Target, LOB domain-containing protein 23 from Arabidopsis thaliana: MNPKRCAACKYLRRRCPKDCVFSPYFPPNDPQKFACVHRIYGAGNVSKMLQQLPDQTRAEAVESLCFEAKCRVDDPVYGCVGIIHLLKTQIQKTQNELAKTQAEIAVAQTKLSQTHISDFM

Starting antibody Fv, numbered sequentially along each chain: VH: EVQLVQSGAEVKKPGESLKISCKGSGYKGTAYIDGWVRQMPGKGLEWMGDITPILGSTTYSEKFKVQVTISADKSISTAYLQWSSLKASDTAMYYCARERFDPDSIGLTWFAYWGQGTLVTVSS VL: DIVMTQTPLSLSVTPGQPASISCRSSQSLLLSDGNNALHWYLQKPGQSPQLLIYKASNRASGVPDRFSGSGSGTDFTLKISRVEAEDVGVYYCSQNLNFIATFGQGTKVEIK

Computed backbone of the complex, before any changes:
Amino acid sequence: MNPKRCAACKYLRRRCPKDCVFSPYFPPNDPQKFACVHRIYGAGNVSKMLQQLPDQTRAEAVESLCFEAKCRVDDPVYGCVGIIHLLKTQIQKTQNELAKTQAEIAVAQTKLSQTHISDFM
Amino acid sequence: EVQLVQSGAEVKKPGESLKISCKGSGYKGTAYIDGWVRQMPGKGLEWMGDITPILGSTTYSEKFKVQVTISADKSISTAYLQWSSLKASDTAMYYCARERFDPDSIGLTWFAYWGQGTLVTVSS
Amino acid sequence: DIVMTQTPLSLSVTPGQPASISCRSSQSLLLSDGNNALHWYLQKPGQSPQLLIYKASNRASGVPDRFSGSGSGTDFTLKISRVEAEDVGVYYCSQNLNFIATFGQGTKVEIK
Repeated sequence: MNPKRCAACKYLRRRCPKDCVFSPYFPPNDPQKFACVHRIYGAGNVSKMLQQLPDQTRAEAVESLCFEAKCRVDDPVYGCVGIIHLLKTQIQKTQNELAKTQAEIAVAQTKLSQTHISDFM
Repeated sequence: EVQLVQSGAEVKKPGESLKISCKGSGYKGTAYIDGWVRQMPGKGLEWMGDITPILGSTTYSEKFKVQVTISADKSISTAYLQWSSLKASDTAMYYCARERFDPDSIGLTWFAYWGQGTLVTVSS
Repeated sequence: DIVMTQTPLSLSVTPGQPASISCRSSQSLLLSDGNNALHWYLQKPGQSPQLLIYKASNRASGVPDRFSGSGSGTDFTLKISRVEAEDVGVYYCSQNLNFIATFGQGTKVEIK
């Protein structure tokens, strides 16, 4: 009987090696996590990337790669860059609106000051 | 393949409310902008406004800003155009369009995909 | 709002001959990255508009290479090298600078 392989080795149809680089990060209960990453990057490239990272940073790297891969699977055109673009667009719109509102306030404050001077004269 | 399917033609009387829809398919992502374009009988195209559903953000042409409401339900990939009280002058063809964009150029978009149009007729 | 002015408003072309449509904007459409926020659409009779050219000179997918766009800043041109019967319809230029889109008046192209 083979103990449950990690999702990566199950997908690759192999036994987990002793020091499987995937095992800590691709549990057998989430096969889609590895499927997306493998489809976009390839298992070999992910293994090389993780082996070059300090152990304590690998979990975060895997989560980032999974997010990016899922975005690319779901959006072949934009991947995760689509959301970044929409957010940048919204920031620019909001900055333009803020500048316009600040200018309108400055004009109104000038008119208020002129009105007060006129009232005392 | 991205497809936009609009709700069917409407015949209404002045003063009635109306909400028309535009459902997108063929794109699973959330990074899109849906716009509305009016074409009055025998006339050209007029942009009315758009919505970015993931952000809930709308932009309106000043001409249409108080005349219509643009909304979306991102869970079913559907955008809406809504009037609270129709006028005879609202008789027109209404297109939805989905914008593509250049990720390197802030705000640079174009209407890449178009719905089939919804004819709205407002008469007594 | 940025005003888009098309010339001519109507064009009658012998099949196989070239056609040229001009679009002028009231403000420069040139962005800092060198792109122009100018696009061209065709509305064939009884149909929805369709994208022809985006960012002044890029043909949309499926658009024949007889269509070409050129220009920068305020002056733009759409050219059809050899007009075919399927090219009839109304051509619109459009801009979307500052998040507000406007269209030209349209140019109706007919076969004579």

All structures and effects described here are computed predictions that no measurement has verified.

## Round 1

Should VH Y27F+K28Y+G29N be adopted, the target is predicted to be held about as tightly as before, so the starting design stays the running best. Lacking the hydroxyl, VH Phe27 lets go of target Asp75, but VH Thr30 and Ala31 hydrogen-bond to it instead, and VH Asn29 settles against target Val77 and Tyr78. Packing lost at VH Ile54 and Leu55 may offset these gains.

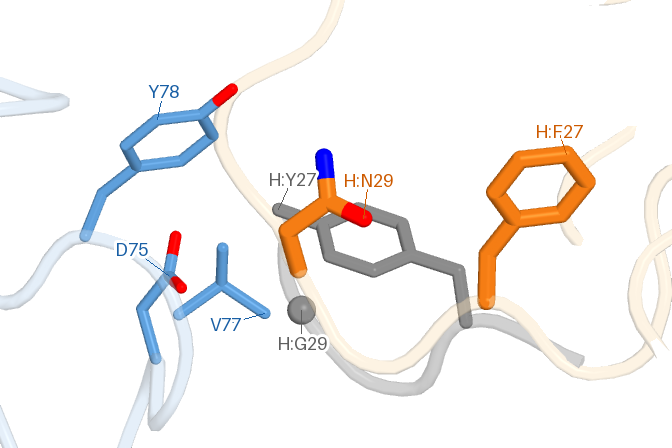
VH G29N and Y27F, with the old binder laid onto the new pose: old side chains gray, new ones orange, and target Asp75, Val77 and Tyr78 blue. Only one of the repeated predictions is pictured each time, with dashes for its possible hydrogen bonds; the text goes by what most predictions agree on, which may be fewer bonds.

## Round 2

The predicted outcome of VH S57Y+D102H+S105N+I106W for engagement of the target is a large loss, and the swaps are dropped. Beforehand, VH Ser57 hydrogen-bonds to target Gln90, and VH Ile106 lies against target Lys88, Thr89 and Gln92. Large rings may crowd these sites, but the variant cannot be placed reliably enough to tell.

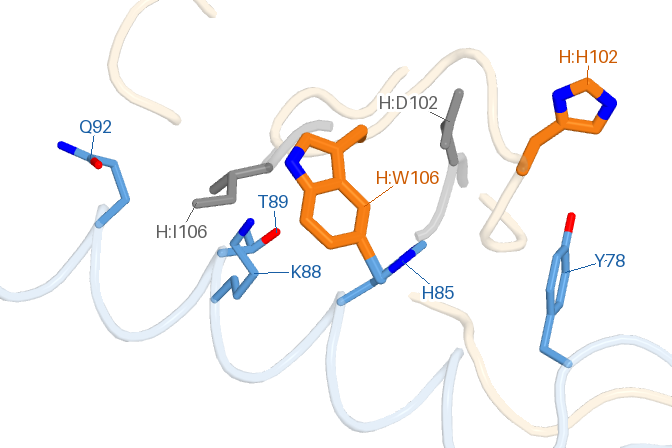
VH I106W and D102H, with target Tyr78, His85, Lys88, Thr89 and Gln92.

## Round 3

With VH F101L+I106L and VL F99L introduced, modelled affinity rises slightly, making this the running best. VH Leu101 keeps the phenylalanine's contacts with target Tyr78, His85 and Leu86 but leaves Gly82. VH Leu106 shifts from target Thr89 and Gln92 toward His85, staying on Lys88 and adding a backbone hydrogen bond to it. VL Leu99 covers target Thr89, Gln92 and Lys93 as before, while VH Tyr27 gains target Val77 and Tyr78. Leucine may fit this helix more comfortably, though no single swap can take the credit.

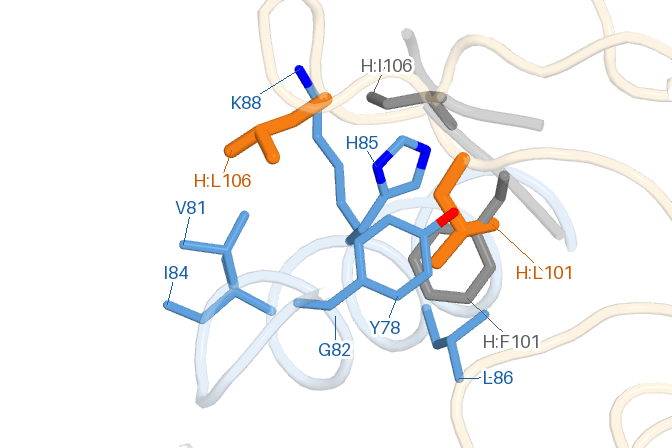
VH F101L and I106L, with target Tyr78, Gly82, His85, Leu86 and Lys88.

## Round 4

Should VH L101F+G107L+L108I be adopted, the prediction is that the target will probably be held more weakly, so the running best stands. VH Gly107 and Leu108 make backbone hydrogen bonds to target His85 that their replacements lack. VH Asp102 loses its bond there too, although VH Leu106 gains one and VH Leu107 meets target Lys88. Replacing the flexible glycine may reshape the loop.

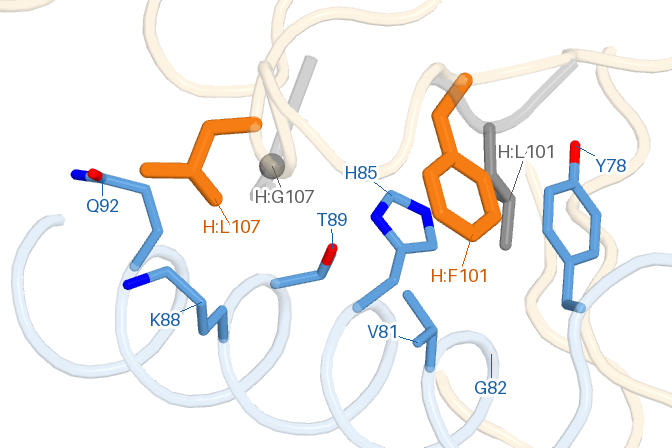
VH L101F and G107L, with target Tyr78, His85 and Lys88.

## Round 5

The computed outcome of VH A31N+D102S+L106F+L108Y is a large loss of binding, and the set is discarded. In the running best, VH Ala31 sits against target Gly82, and VH Leu106 against target His85 and Lys88. Alanine facing glycine allows a close approach that asparagine might block, but there is no trustworthy structure of the variant to confirm this.

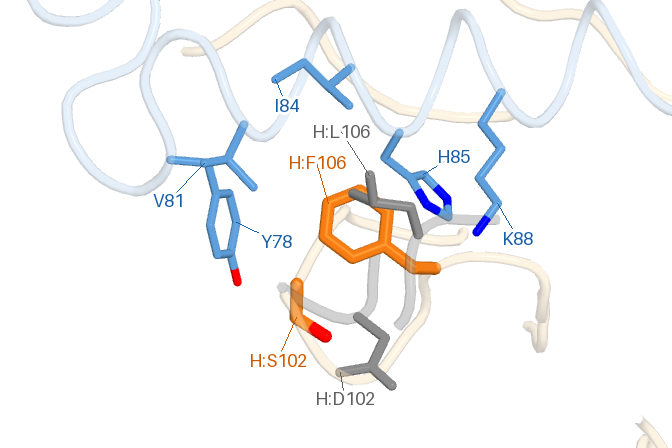
VH L106F and D102S, with target Tyr78, Val81, Ile84, His85 and Lys88.

## Round 6

With VH K28T+S105D+L106I and VL L99F introduced, predicted affinity falls, and the running best is kept. VH Asp105 gains a backbone hydrogen bond to target His85, but VH Ile106 lacks the leucine's bond to target Lys88, and VH Tyr27 parts from target Asp75 and Tyr78. Those losses may explain the fall, since VL Phe99 touches the same residues as leucine.

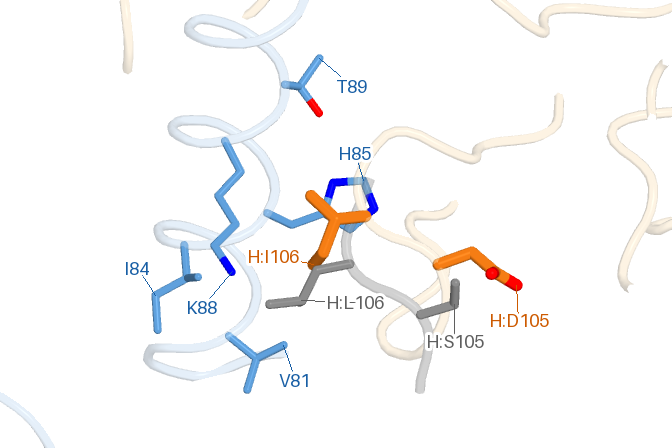
VH L106I and S105D, with target Val81, Ile84, His85, Lys88 and Thr89.

## Round 7

Should VH S105T+L106Y+L108N be adopted, the expected hold on the target is about the same, so the swaps are not carried forward. Like leucine, VH Tyr106 rests on target His85 and Lys88 and hydrogen-bonds to the latter. Backbone bonds from VH position 108 to target His85 and VH Leu101 to target Tyr78 disappear. New ones from VH Gly29 to target Asp74 and VH Gly107 to target Thr89 may compensate.

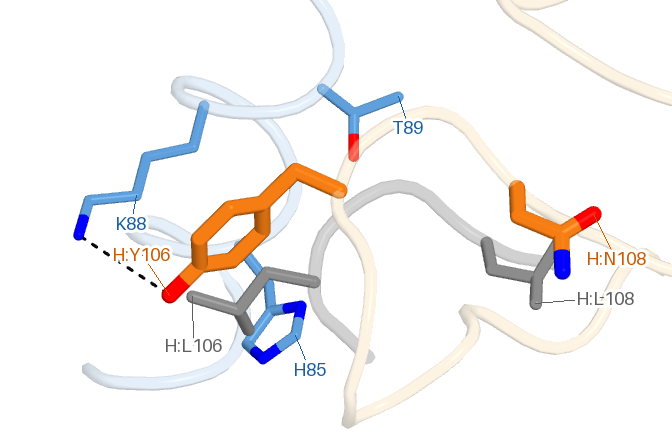
VH L106Y and L108N, with the old binder laid onto the new pose, beside target His85, Lys88 and Thr89.

## Round 8

For VH Y32H+I33F+T59D+L106T, the modelled outcome is a large loss of engagement, leaving the running best unchanged. The swaps alter VH Ile33 on target Leu86, VH Thr59 bonded to target Lys93, and VH Leu106 on target His85 and Lys88. No dependable arrangement emerges, so disturbed hydrophobic packing is only a guess.

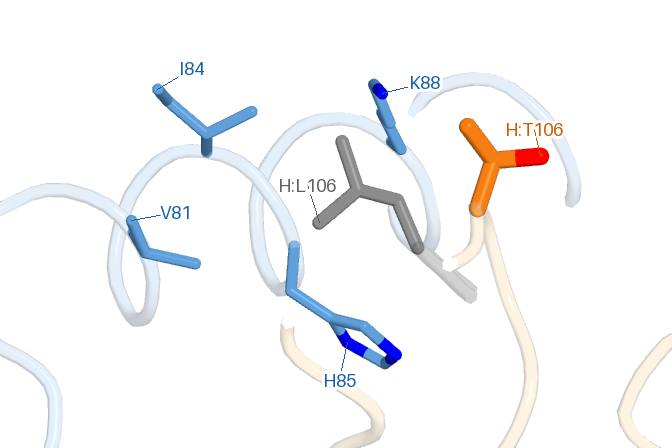
VH L106T, with target Val81, Ile84, His85 and Lys88.

## Round 9

With VH Y27F+T52Y+R100D introduced, computed affinity falls sharply, and none of the swaps is kept. VH Y27F also appears in the neutral round 1, which casts suspicion on the others. Tyrosine may be too large where VH Thr52 meets target Leu86, and VH R100D reverses a charge near target Tyr78. The new contacts are too uncertain to decide.

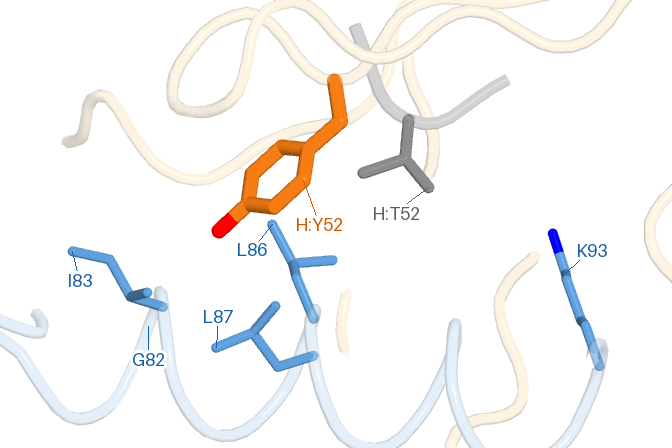
VH T52Y, with target Gly82, Ile83, Leu86, Leu87 and Lys93.

## Round 10

The predicted outcome of VH K28F+L101Y and VL N98Y is much weaker engagement, so the running best stays. VH Leu101 nestles among target Tyr78, His85 and Leu86, whereas VH Lys28 and VL Asn98 only graze the target. The added rings may not fit, but without a credible placement of the variant the cause remains open.

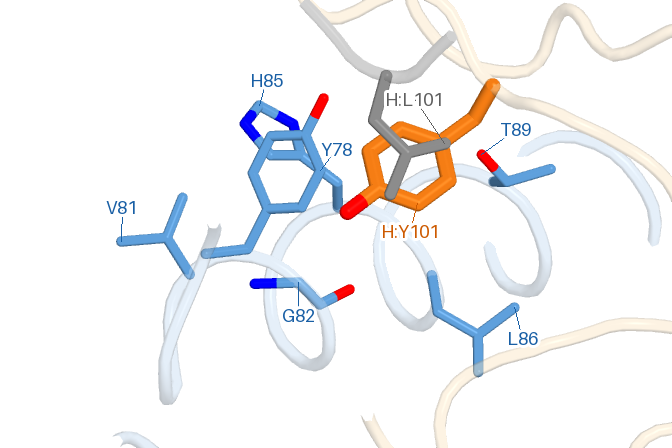
VH L101Y, with target Tyr78, Gly82, His85 and Leu86.

## Round 11

With VH K28T+R100H and VL A101I introduced, expected affinity holds roughly steady, and the swaps are set aside. These positions make little or no contact before or after. Elsewhere, new packing, including VH Ile54 on target Ile83 and VL Leu31 on target Gln92, may balance losses such as the salt bridge from VH Glu62 to target Lys100.

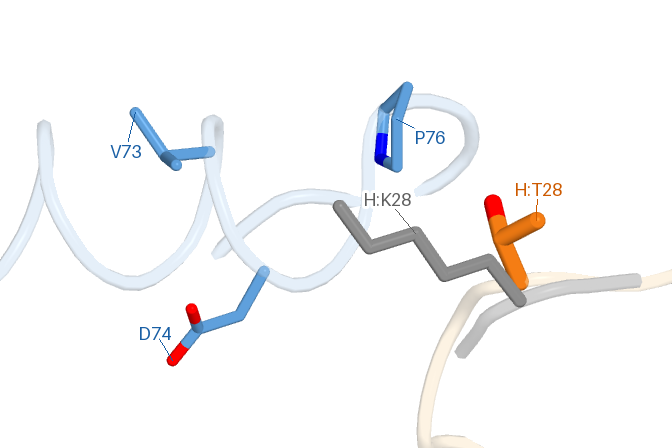
VH K28T, with target Val73, Asp74 and Pro76.

## Round 12

Should VH L101F+S105D and VL L99F be adopted, the target is predicted to be held more weakly, so the leucines stay. VH Phe101 keeps target His85 and Leu86 but loses both packing and a backbone hydrogen bond at Tyr78, a plausible cost. The VH Glu62 salt bridge also goes. VH Asp105 only brushes target His85, as serine does, and contacts at VL position 99 are unchanged.

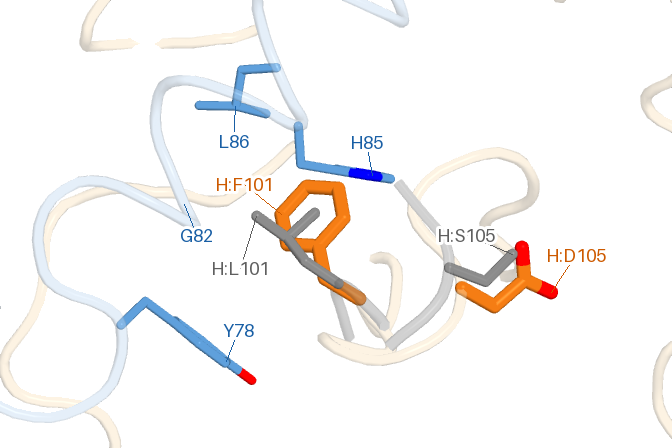
VH L101F and S105D, with target Tyr78, Gly82, His85 and Leu86.

## Round 13

The computed outcome of VH I54L+L55F+P103V for engagement is an improvement, and this becomes the running best. Where VH Leu55 reaches only target Leu86, phenylalanine spans Leu86, Leu87 and Gln90. VH Val103 meets target Tyr78 and Val81, where proline has no lasting contact, while VH position 54 still only skims target Leu86. Broader burial of hydrophobic surface likely helps, though the contributions cannot be separated.

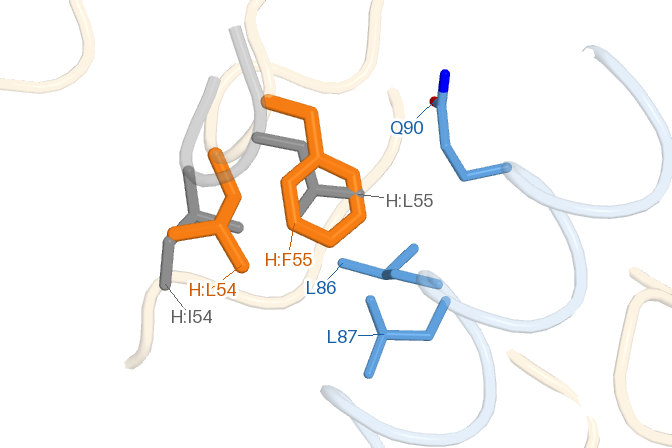
VH L55F and I54L, with target Leu86, Leu87 and Gln90.

## Round 14

With VH S57T+T109F+F111Y and VL I100K introduced, predicted affinity rises, and all the swaps join the running best. VH Thr57 keeps serine's hydrogen bond to target Gln90 and adds packing, presumably through its methyl group. VH Phe109 merely grazes the target, VH Tyr111 makes no lasting contact, and VL Lys100 brings a potentially repulsive charge near target Lys100.

The benefit may be partly indirect: VH Asp50 gains a salt bridge to target Lys93, VH Ile33 reaches target Thr89, and VH Leu54 closes onto target Leu86, although VH Leu101 leaves it.

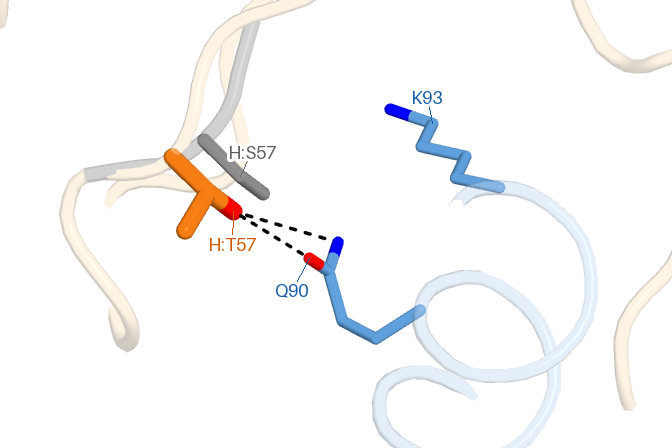
VH S57T, with target Gln90 and Lys93.

## The resulting design

The overall best combines rounds 3, 13 and 14. It is predicted to bind far better than the start, with moderate confidence in the modelled interface.

Its sequence: VH: EVQLVQSGAEVKKPGESLKISCKGSGYKGTAYIDGWVRQMPGKGLEWMGDITPLFGTTTYSEKFKVQVTISADKSISTAYLQWSSLKASDTAMYYCARERLDVDSLGLFWYAYWGQGTLVTVSS VL: DIVMTQTPLSLSVTPGQPASISCRSSQSLLLSDGNNALHWYLQKPGQSPQLLIYKASNRASGVPDRFSGSGSGTDFTLKISRVEAEDVGVYYCSQNLNLKATFGQGTKVEIK

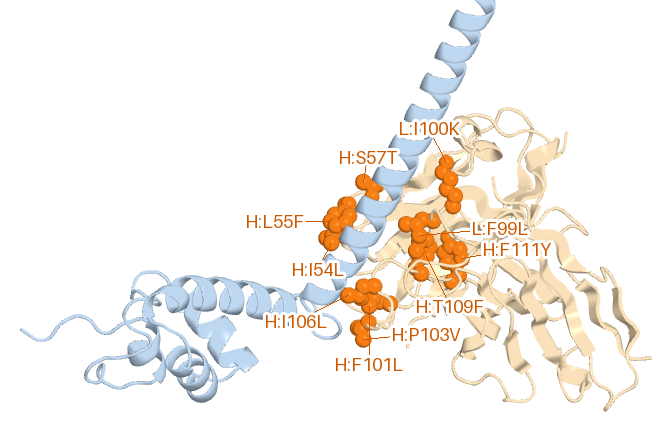
The whole final complex, with the target pale blue, the binder pale orange and side chains that differ from the start as orange spheres.

## What the target wants

The predictions favor hydrophobic cover along the target helix from Val81 to Lys93 and on neighboring Tyr78. That means leucine at VH 101, VH 106 and VL 99, valine at VH 103, and VH Ile33, Leu54 and Phe55 around target Leu86, with small VH Ala31 facing target Gly82.

They also favor polar partners around this patch: VH Tyr27 for target Asp75, VH Thr52 and Thr57 for target Gln90, VH Asp50 and Thr59 for target Lys93, VH Glu62 for target Lys100, and VH Glu99 and the Gly107 backbone for target His85.

They disfavor sets that put rings at VH 33, 52, 57 or 101, or at VL 99. Bulk is not always a problem, as VH Phe55 and the tolerated VH Tyr106 suggest. Because every swap is tested alongside others, each single-position preference remains an inference.